# Recognition of HPr by a nanobody

The target was the phosphocarrier protein HPr from the Terrabacteria group, a small protein that relays phosphoryl groups in bacterial sugar uptake. Its site comprised the N-terminal strand, a neighbouring strand and a helix near the C-terminus.

Target sequence: MRVETIIKHEIGLHARPAAMFVQSASKYQADICVTYNGKEANGKSLLSVLGLGITKNAPITIHAVGQDSQAALQELQALIDGNFGE

Starting nanobody: QVQLVESGGGLVQPGGSLRLSCAASGFTSSIKIMAWFRQAPGKEREGVSWLNIKSGIKTYVDSVKDRFTISRHNANNTVYLQMNMLKPEDTAIYYCAASRSKRLQFEPEGYDYWGQGTQVTVSS

All structures and outcomes were computed, and none was checked by experiment. Residues are numbered sequentially along each chain, not by an antibody scheme.

In the starting model, the backbone of binder Lys58 and Tyr60 paired with that of target Glu4 and Arg2. The binder's CDR2 loop reached toward Asp81 on the target helix, while CDR3 lay against Gln70, Leu73, Gln74 and Gln77 of the same helix. Each trial edited one binder residue in the incumbent, the best design so far, and was judged against it.

## 1. Ile57 to Tyr

For Ile57 to Tyr in CDR2, the model expected binding to fall steeply. Isoleucine had rested on target Thr5 and Gln77, bridging strand and helix. The variant could not be placed with confidence, so its contacts were unknown, but a rigid aromatic ring may have been too large for that space.

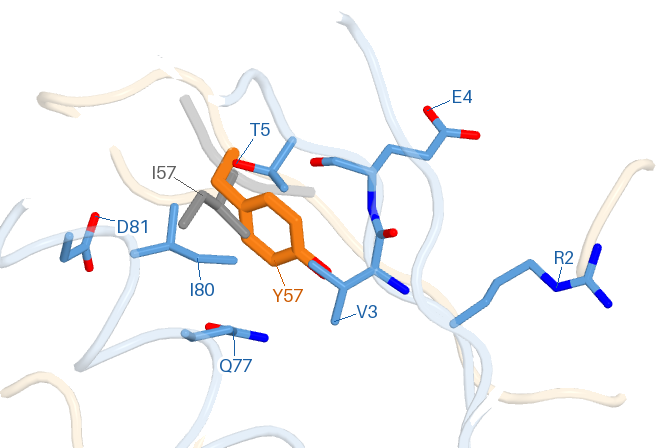
Ile57 to Tyr, overlaid on the earlier pose near target Thr5 and Gln77, with the old side chain gray, the new one orange and target residues blue. Dashes in these pictures mark polar contacts in a single prediction; only those that persist from model to model count as bonds in the text.

## 2. Lys54 to Arg

The edit was Lys54 to Arg in CDR2, and the predicted hold on the target was neither tighter nor looser. Lysine had made no lasting contact, whereas arginine formed a salt bridge with target Asp81. Surface ion pairs compete with water, which may explain why this one earned nothing. Lys54 stayed.

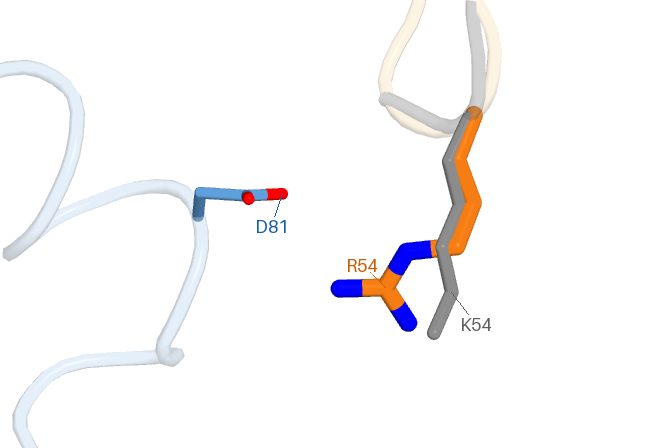
Lys54 to Arg, with target Asp81.

## 3. Thr59 to Ile

With Thr59 to Ile in CDR2, the interaction was predicted to be reinforced. Threonine had packed on target Val3 and hydrogen-bonded to Gln77. Isoleucine gave up that bond but covered both Met1 and Val3, and a hydrocarbon side chain probably suited this nonpolar patch better.

In CDR3, the backbone hydrogen bond to target Gln74 passed from Lys102 to Leu104, while Lys102 lost its salt bridge to target Asp81 and Gln105 its bond to target Gln77. The variant became the incumbent.

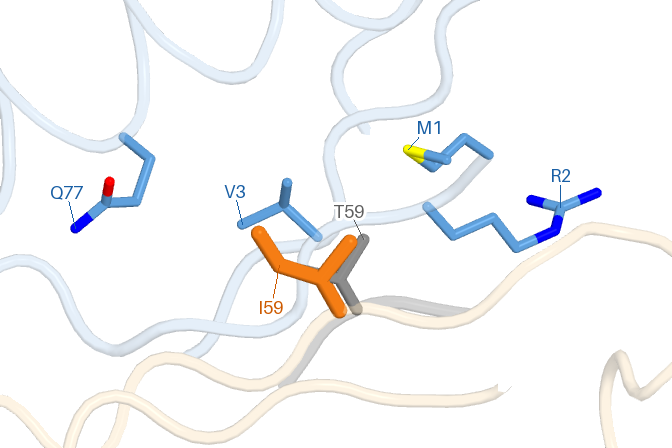
Thr59 to Ile, with target Met1, Val3 and Gln77.

## 4. Ile59 to Val

For Ile59 to Val, binding was expected to fall. Valine still touched target Met1 and Val3 but, being a carbon shorter, presumably filled the space less well. Binder Glu107 gained a hydrogen bond to target Gln70, while binder Ile57 and Asp62 lost packing on target Asp81 and His63, respectively. Isoleucine was retained.

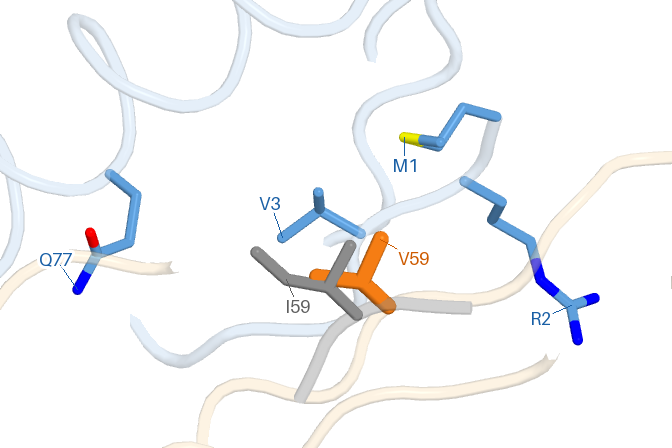
Ile59 to Val, with target Met1 and Val3.

## 5. Ile59 to Glu

The edit was Ile59 to Glu, and the modelled hold became far looser. No reliable binding geometry emerged. In isoleucine's place against target Met1 and Val3, a carboxylate would have to shed water beside groups that cannot hydrogen-bond well to it, a likely reason for the loss.

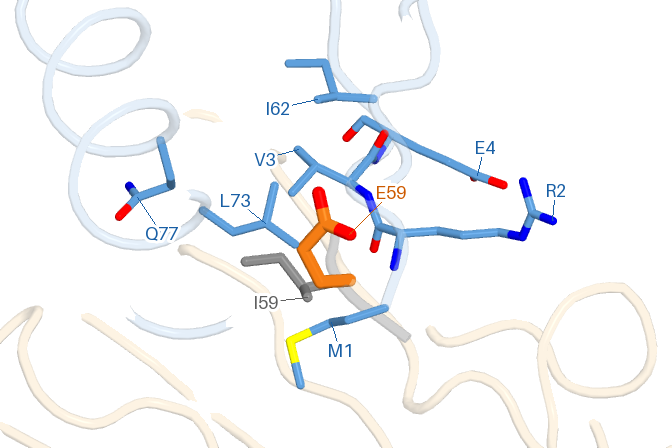
Ile59 to Glu, overlaid on the earlier pose near target Met1, Val3 and Leu73.

## 6. Phe106 to Tyr

With Phe106 to Tyr in CDR3, the predicted interaction was severely undermined. Phenylalanine had packed against target Met1, Gln70 and Gln74, and the variant found no convincing position on the target. Tyrosine differs only by a hydroxyl, so the ring tip may have lacked room or a partner for a polar group.

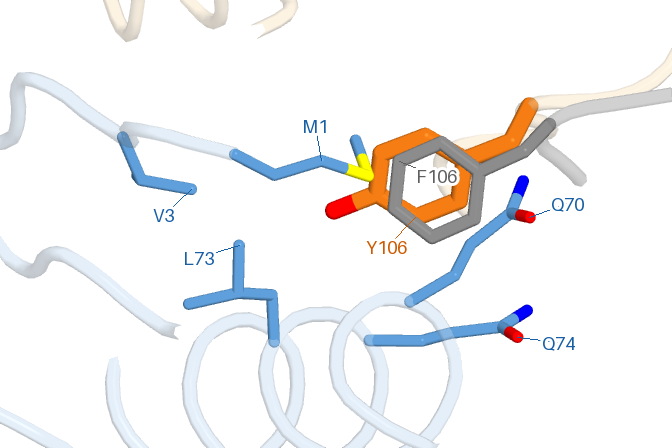
Phe106 to Tyr, with target Met1, Gln70, Leu73 and Gln74.

## 7. Leu104 to Val

For Leu104 to Val in CDR3, the model expected binding to fall sharply. Valine kept the backbone hydrogen bond to target Gln74 and added packing on Gln77. Farther away, binder Ile57 lost its packing on target Thr5 and Asp81, and binder Asp62 on target His63. The local contacts did not explain the drop, though branching so near the backbone may have disturbed the loop.

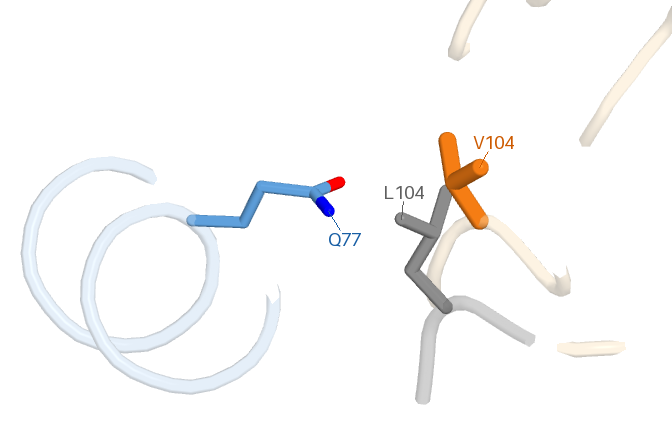
Leu104 to Val, with target Gln77.

## 8. Ile57 to Ala

The edit was Ile57 to Ala, and the predicted hold became tighter. In the incumbent, isoleucine had pressed on target Thr5, Gln77, Ile80 and Asp81. Alanine merely grazed Glu4, Thr5 and Gln77, and binder Tyr60 also ceased packing on target Glu4. A gain despite less contact suggested, alongside the tyrosine result, that bulk here crowded the interface. Ala57 was carried forward.

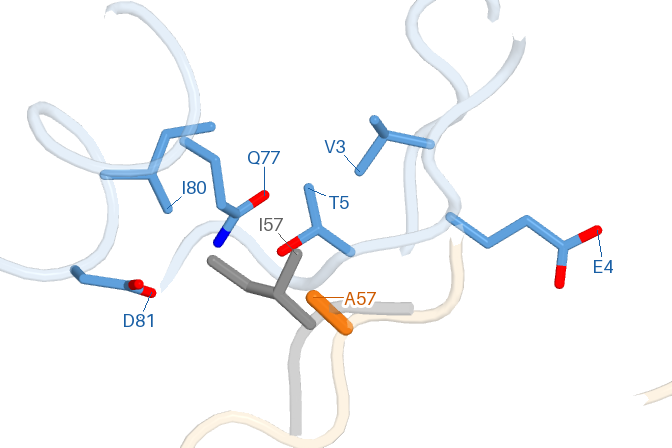
Ile57 to Ala, with target Glu4, Thr5, Gln77, Ile80 and Asp81.

## 9. Ile59 to Leu

With Ile59 to Leu, the interaction was predicted to be undermined. Leucine kept target Val3 but lost Met1. Binder Ala57 settled on target Gln77, while binder Phe106 came off target Gln74. Since the two isomers differ in where they branch, shape evidently mattered as well as hydrophobicity. Ile59 stayed.

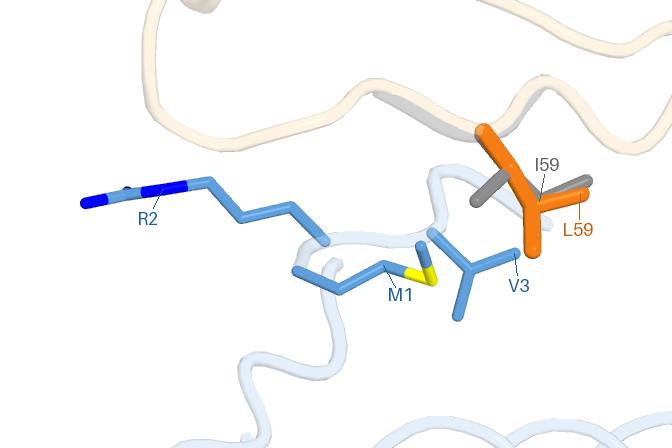
Ile59 to Leu, with target Met1, Arg2 and Val3.

## 10. Ala57 to Thr

For Ala57 to Thr, binding was expected to hold. Where alanine had only brushed the surface, threonine packed on and hydrogen-bonded to target Thr5 and Gln77. It was apparently small enough to fit, but its bonds may only have replaced those to water. The incumbent kept alanine.

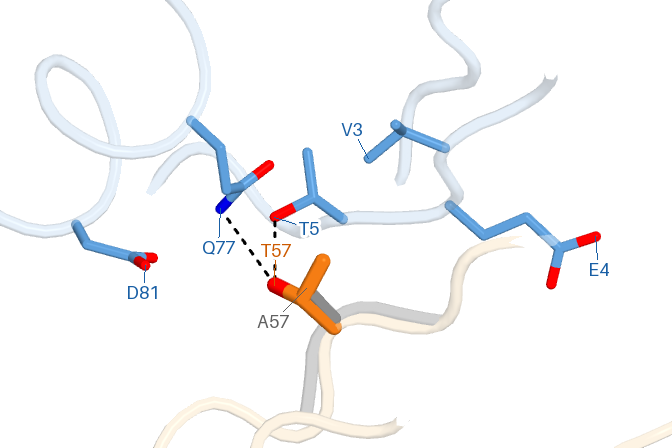
Ala57 to Thr, with target Thr5 and Gln77.

## 11. Leu104 to Tyr

The edit was Leu104 to Tyr, and the modelled hold became looser. Leucine had bonded through its backbone to target Gln74 and by now also packed on Gln77, whereas tyrosine kept no stable contact. Binder Lys102 regained its bonds to target Gln74 and Asp81, and binder Gln105 bonded to target Gln74. CDR3 seemed to have adopted a less favorable arrangement.

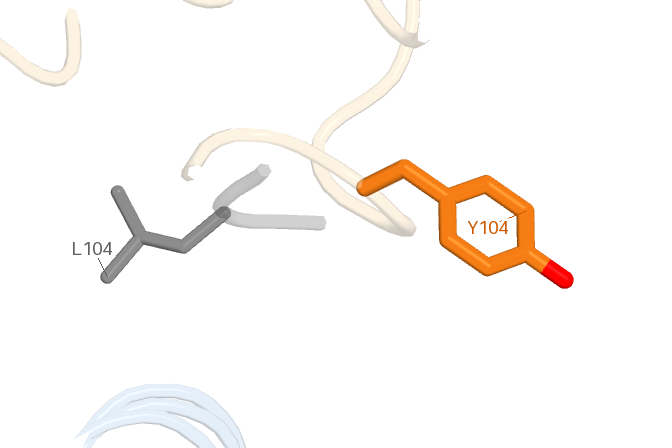
Leu104 to Tyr, with the old binder overlaid on the new pose and no target residue near enough to draw.

## 12. Phe106 to Met

With Phe106 to Met, the predicted interaction was undermined. Methionine reached the same target residues, Met1, Gln70 and Gln74, and binder Leu104 added packing on target Gln74. The contacts alone therefore gave no explanation, but a flexible chain probably covered this surface less well than a flat, rigid ring.

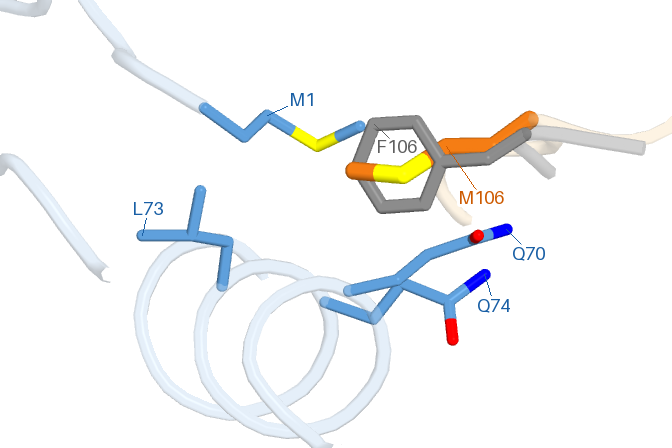
Phe106 to Met, with target Met1, Gln70, Leu73 and Gln74.

## 13. Ile59 to Asp

For Ile59 to Asp, the model expected binding to fall steeply. As with glutamate, no trustworthy complex was obtained. The shared result of both acids pointed to charge, more than length, as the mismatch with target Met1 and Val3.

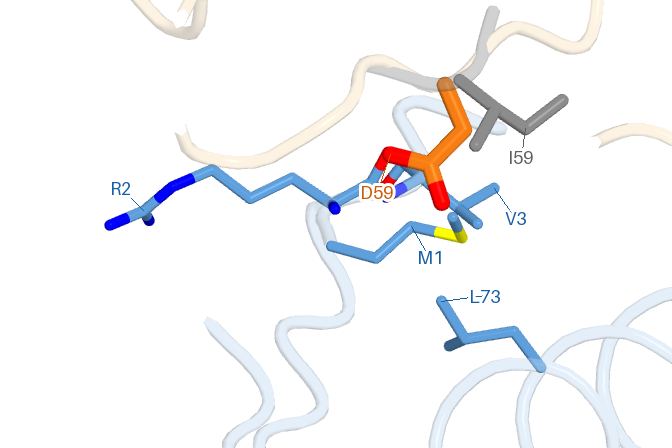
Ile59 to Asp, overlaid on the earlier pose near target Met1, Val3 and Leu73.

## 14. Glu107 to Leu

The edit was Glu107 to Leu in CDR3, and the predicted hold became looser. Both side chains only skimmed target Gln70, so leucine had little to bury itself against. Binder Leu104 lost its backbone bond to target Gln74, while binder Lys102 regained its salt bridge to target Asp81. The cost may have come indirectly, through the shape of the loop.

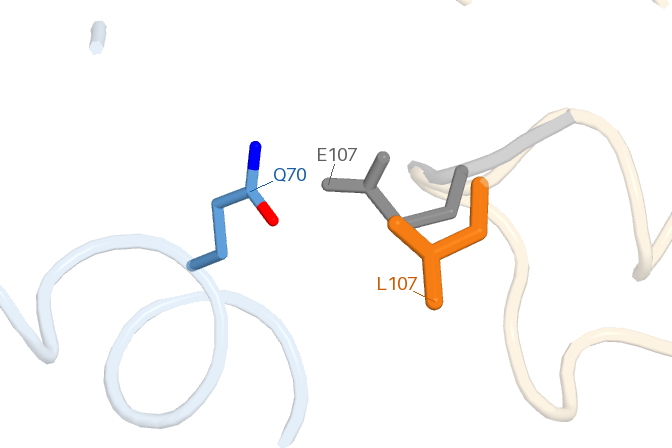
Glu107 to Leu, with target Gln70.

## 15. Ser55 to Tyr

With Ser55 to Tyr in CDR2, the modelled interaction was essentially undisturbed. Serine, hydrogen-bonded to target Asp81 at the start, now lay only loosely near Lys8, Gln77 and Asp81. Tyrosine packed on Asp81, and binder Ala57 on target Gln77. The position seemed open enough to accept a ring without rewarding it, and serine stayed.

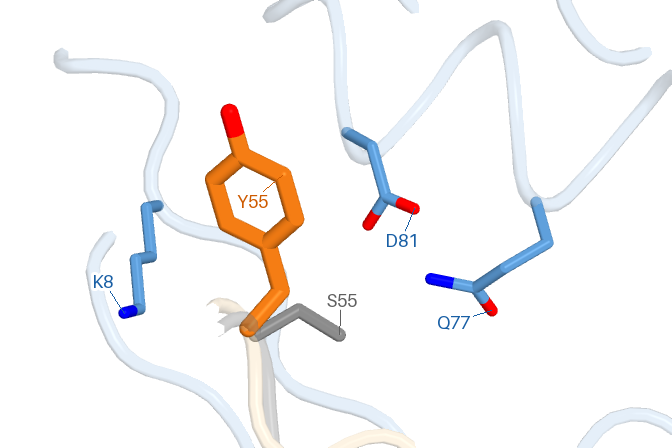
Ser55 to Tyr, with target Lys8, Gln77 and Asp81.

## 16. Phe106 to Tyr

For Phe106 to Tyr, now made alongside Ala57, binding was again expected to fall sharply. This time the complex could be modelled: tyrosine kept target Met1 and Gln70 but lost Gln74. Binder Lys102 took over the backbone bond to target Gln74 from Leu104 and paired with target Asp81, and binder Tyr60 packed on target Glu4. The hydroxyl had plausibly displaced the ring, and the loop with it.

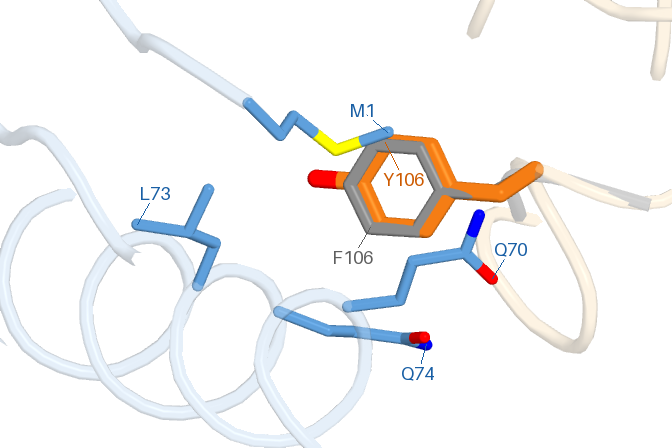
Phe106 to Tyr in the Ala57 design, with target Met1, Gln70, Leu73 and Gln74.

## 17. Ser55 to Gly

The edit was Ser55 to Gly, and the predicted hold became tighter. Glycine remained at the fringe of target Lys8 and Asp81, while binder Ala57 packed on target Gln77. That packing had also appeared with Tyr55 without benefit, so it could hardly explain the gain alone. Glycine's backbone freedom may have eased the CDR2 turn. The variant became the incumbent.

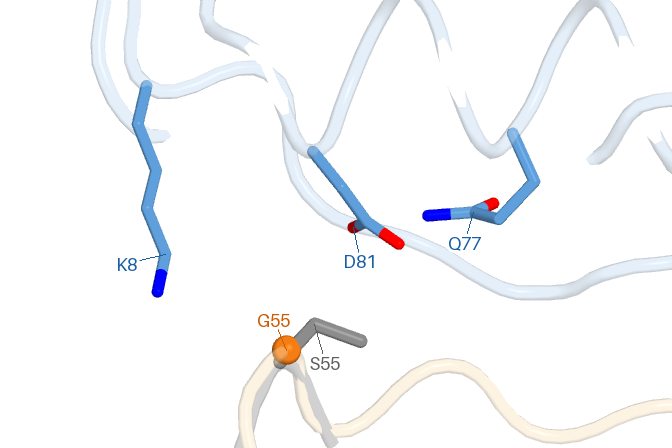
Ser55 to Gly, with target Lys8, Gln77 and Asp81.

## 18. Asn52 to Leu

With Asn52 to Leu in CDR2, the interaction was predicted to be reinforced. Asparagine had hydrogen-bonded to target Asp81, whereas leucine packed on Gln77, whose methylene groups offer nonpolar surface. Binder Ala57 and Leu104 left that glutamine, Ala57 now resting on target Thr5, and binder Phe106 regained target Leu73. Better packing along the helix apparently outweighed the lost bond, and the edit was kept.

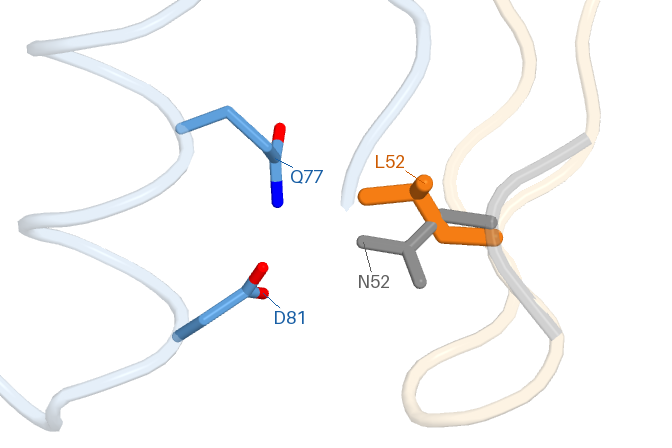
Asn52 to Leu, with target Gln77 and Asp81.

## What the target wants from a binder

The best design combined Asn52 to Leu, Ser55 to Gly, Ile57 to Ala and Thr59 to Ile. Its interface was modelled with confidence, and its predicted binding far surpassed that of the start.

Final nanobody: QVQLVESGGGLVQPGGSLRLSCAASGFTSSIKIMAWFRQAPGKEREGVSWLLIKGGAKIYVDSVKDRFTISRHNANNTVYLQMNMLKPEDTAIYYCAASRSKRLQFEPEGYDYWGQGTQVTVSS

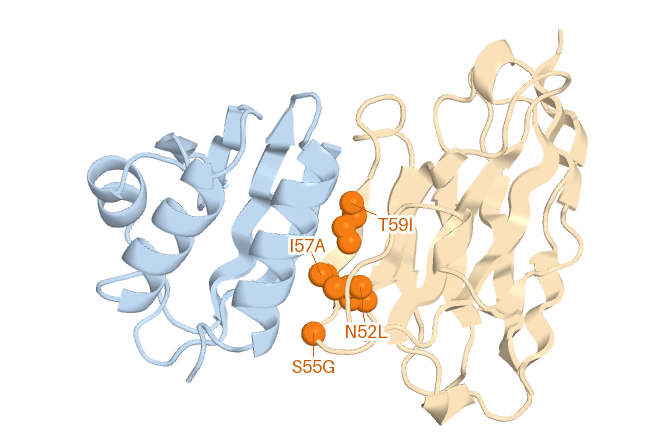
The final complex, with the target pale blue, the binder pale orange and side chains that differ from the start as orange spheres.

The predictions favored a binder that paired with the target's first strand and covered the adjacent nonpolar surface. Binder Lys58 and Tyr60 supplied the backbone pairing, Trp50 packed on target Met1, and Asp62 engaged target Met1, Arg2 and His63, although none of these binder positions was varied.

Among those tested, position 59 called for isoleucine against target Met1 and Val3, and position 106 for phenylalanine between target Met1 and the helix. Leucine was preferred at 52, on target Gln77, and at 104, on target Gln74. Position 57 did best with a small residue, alanine or threonine, and position 55 with glycine.

The predictions argued against acids at 59, tyrosine at 57 or 106, valine or tyrosine at 104, and leucine in place of Glu107. Even similar nonpolar substitutes at 59 and 106 fell short. Added hydrogen bonds and salt bridges were no guarantee of improvement, and on this target the models mainly rewarded nonpolar side chains of the proper shape.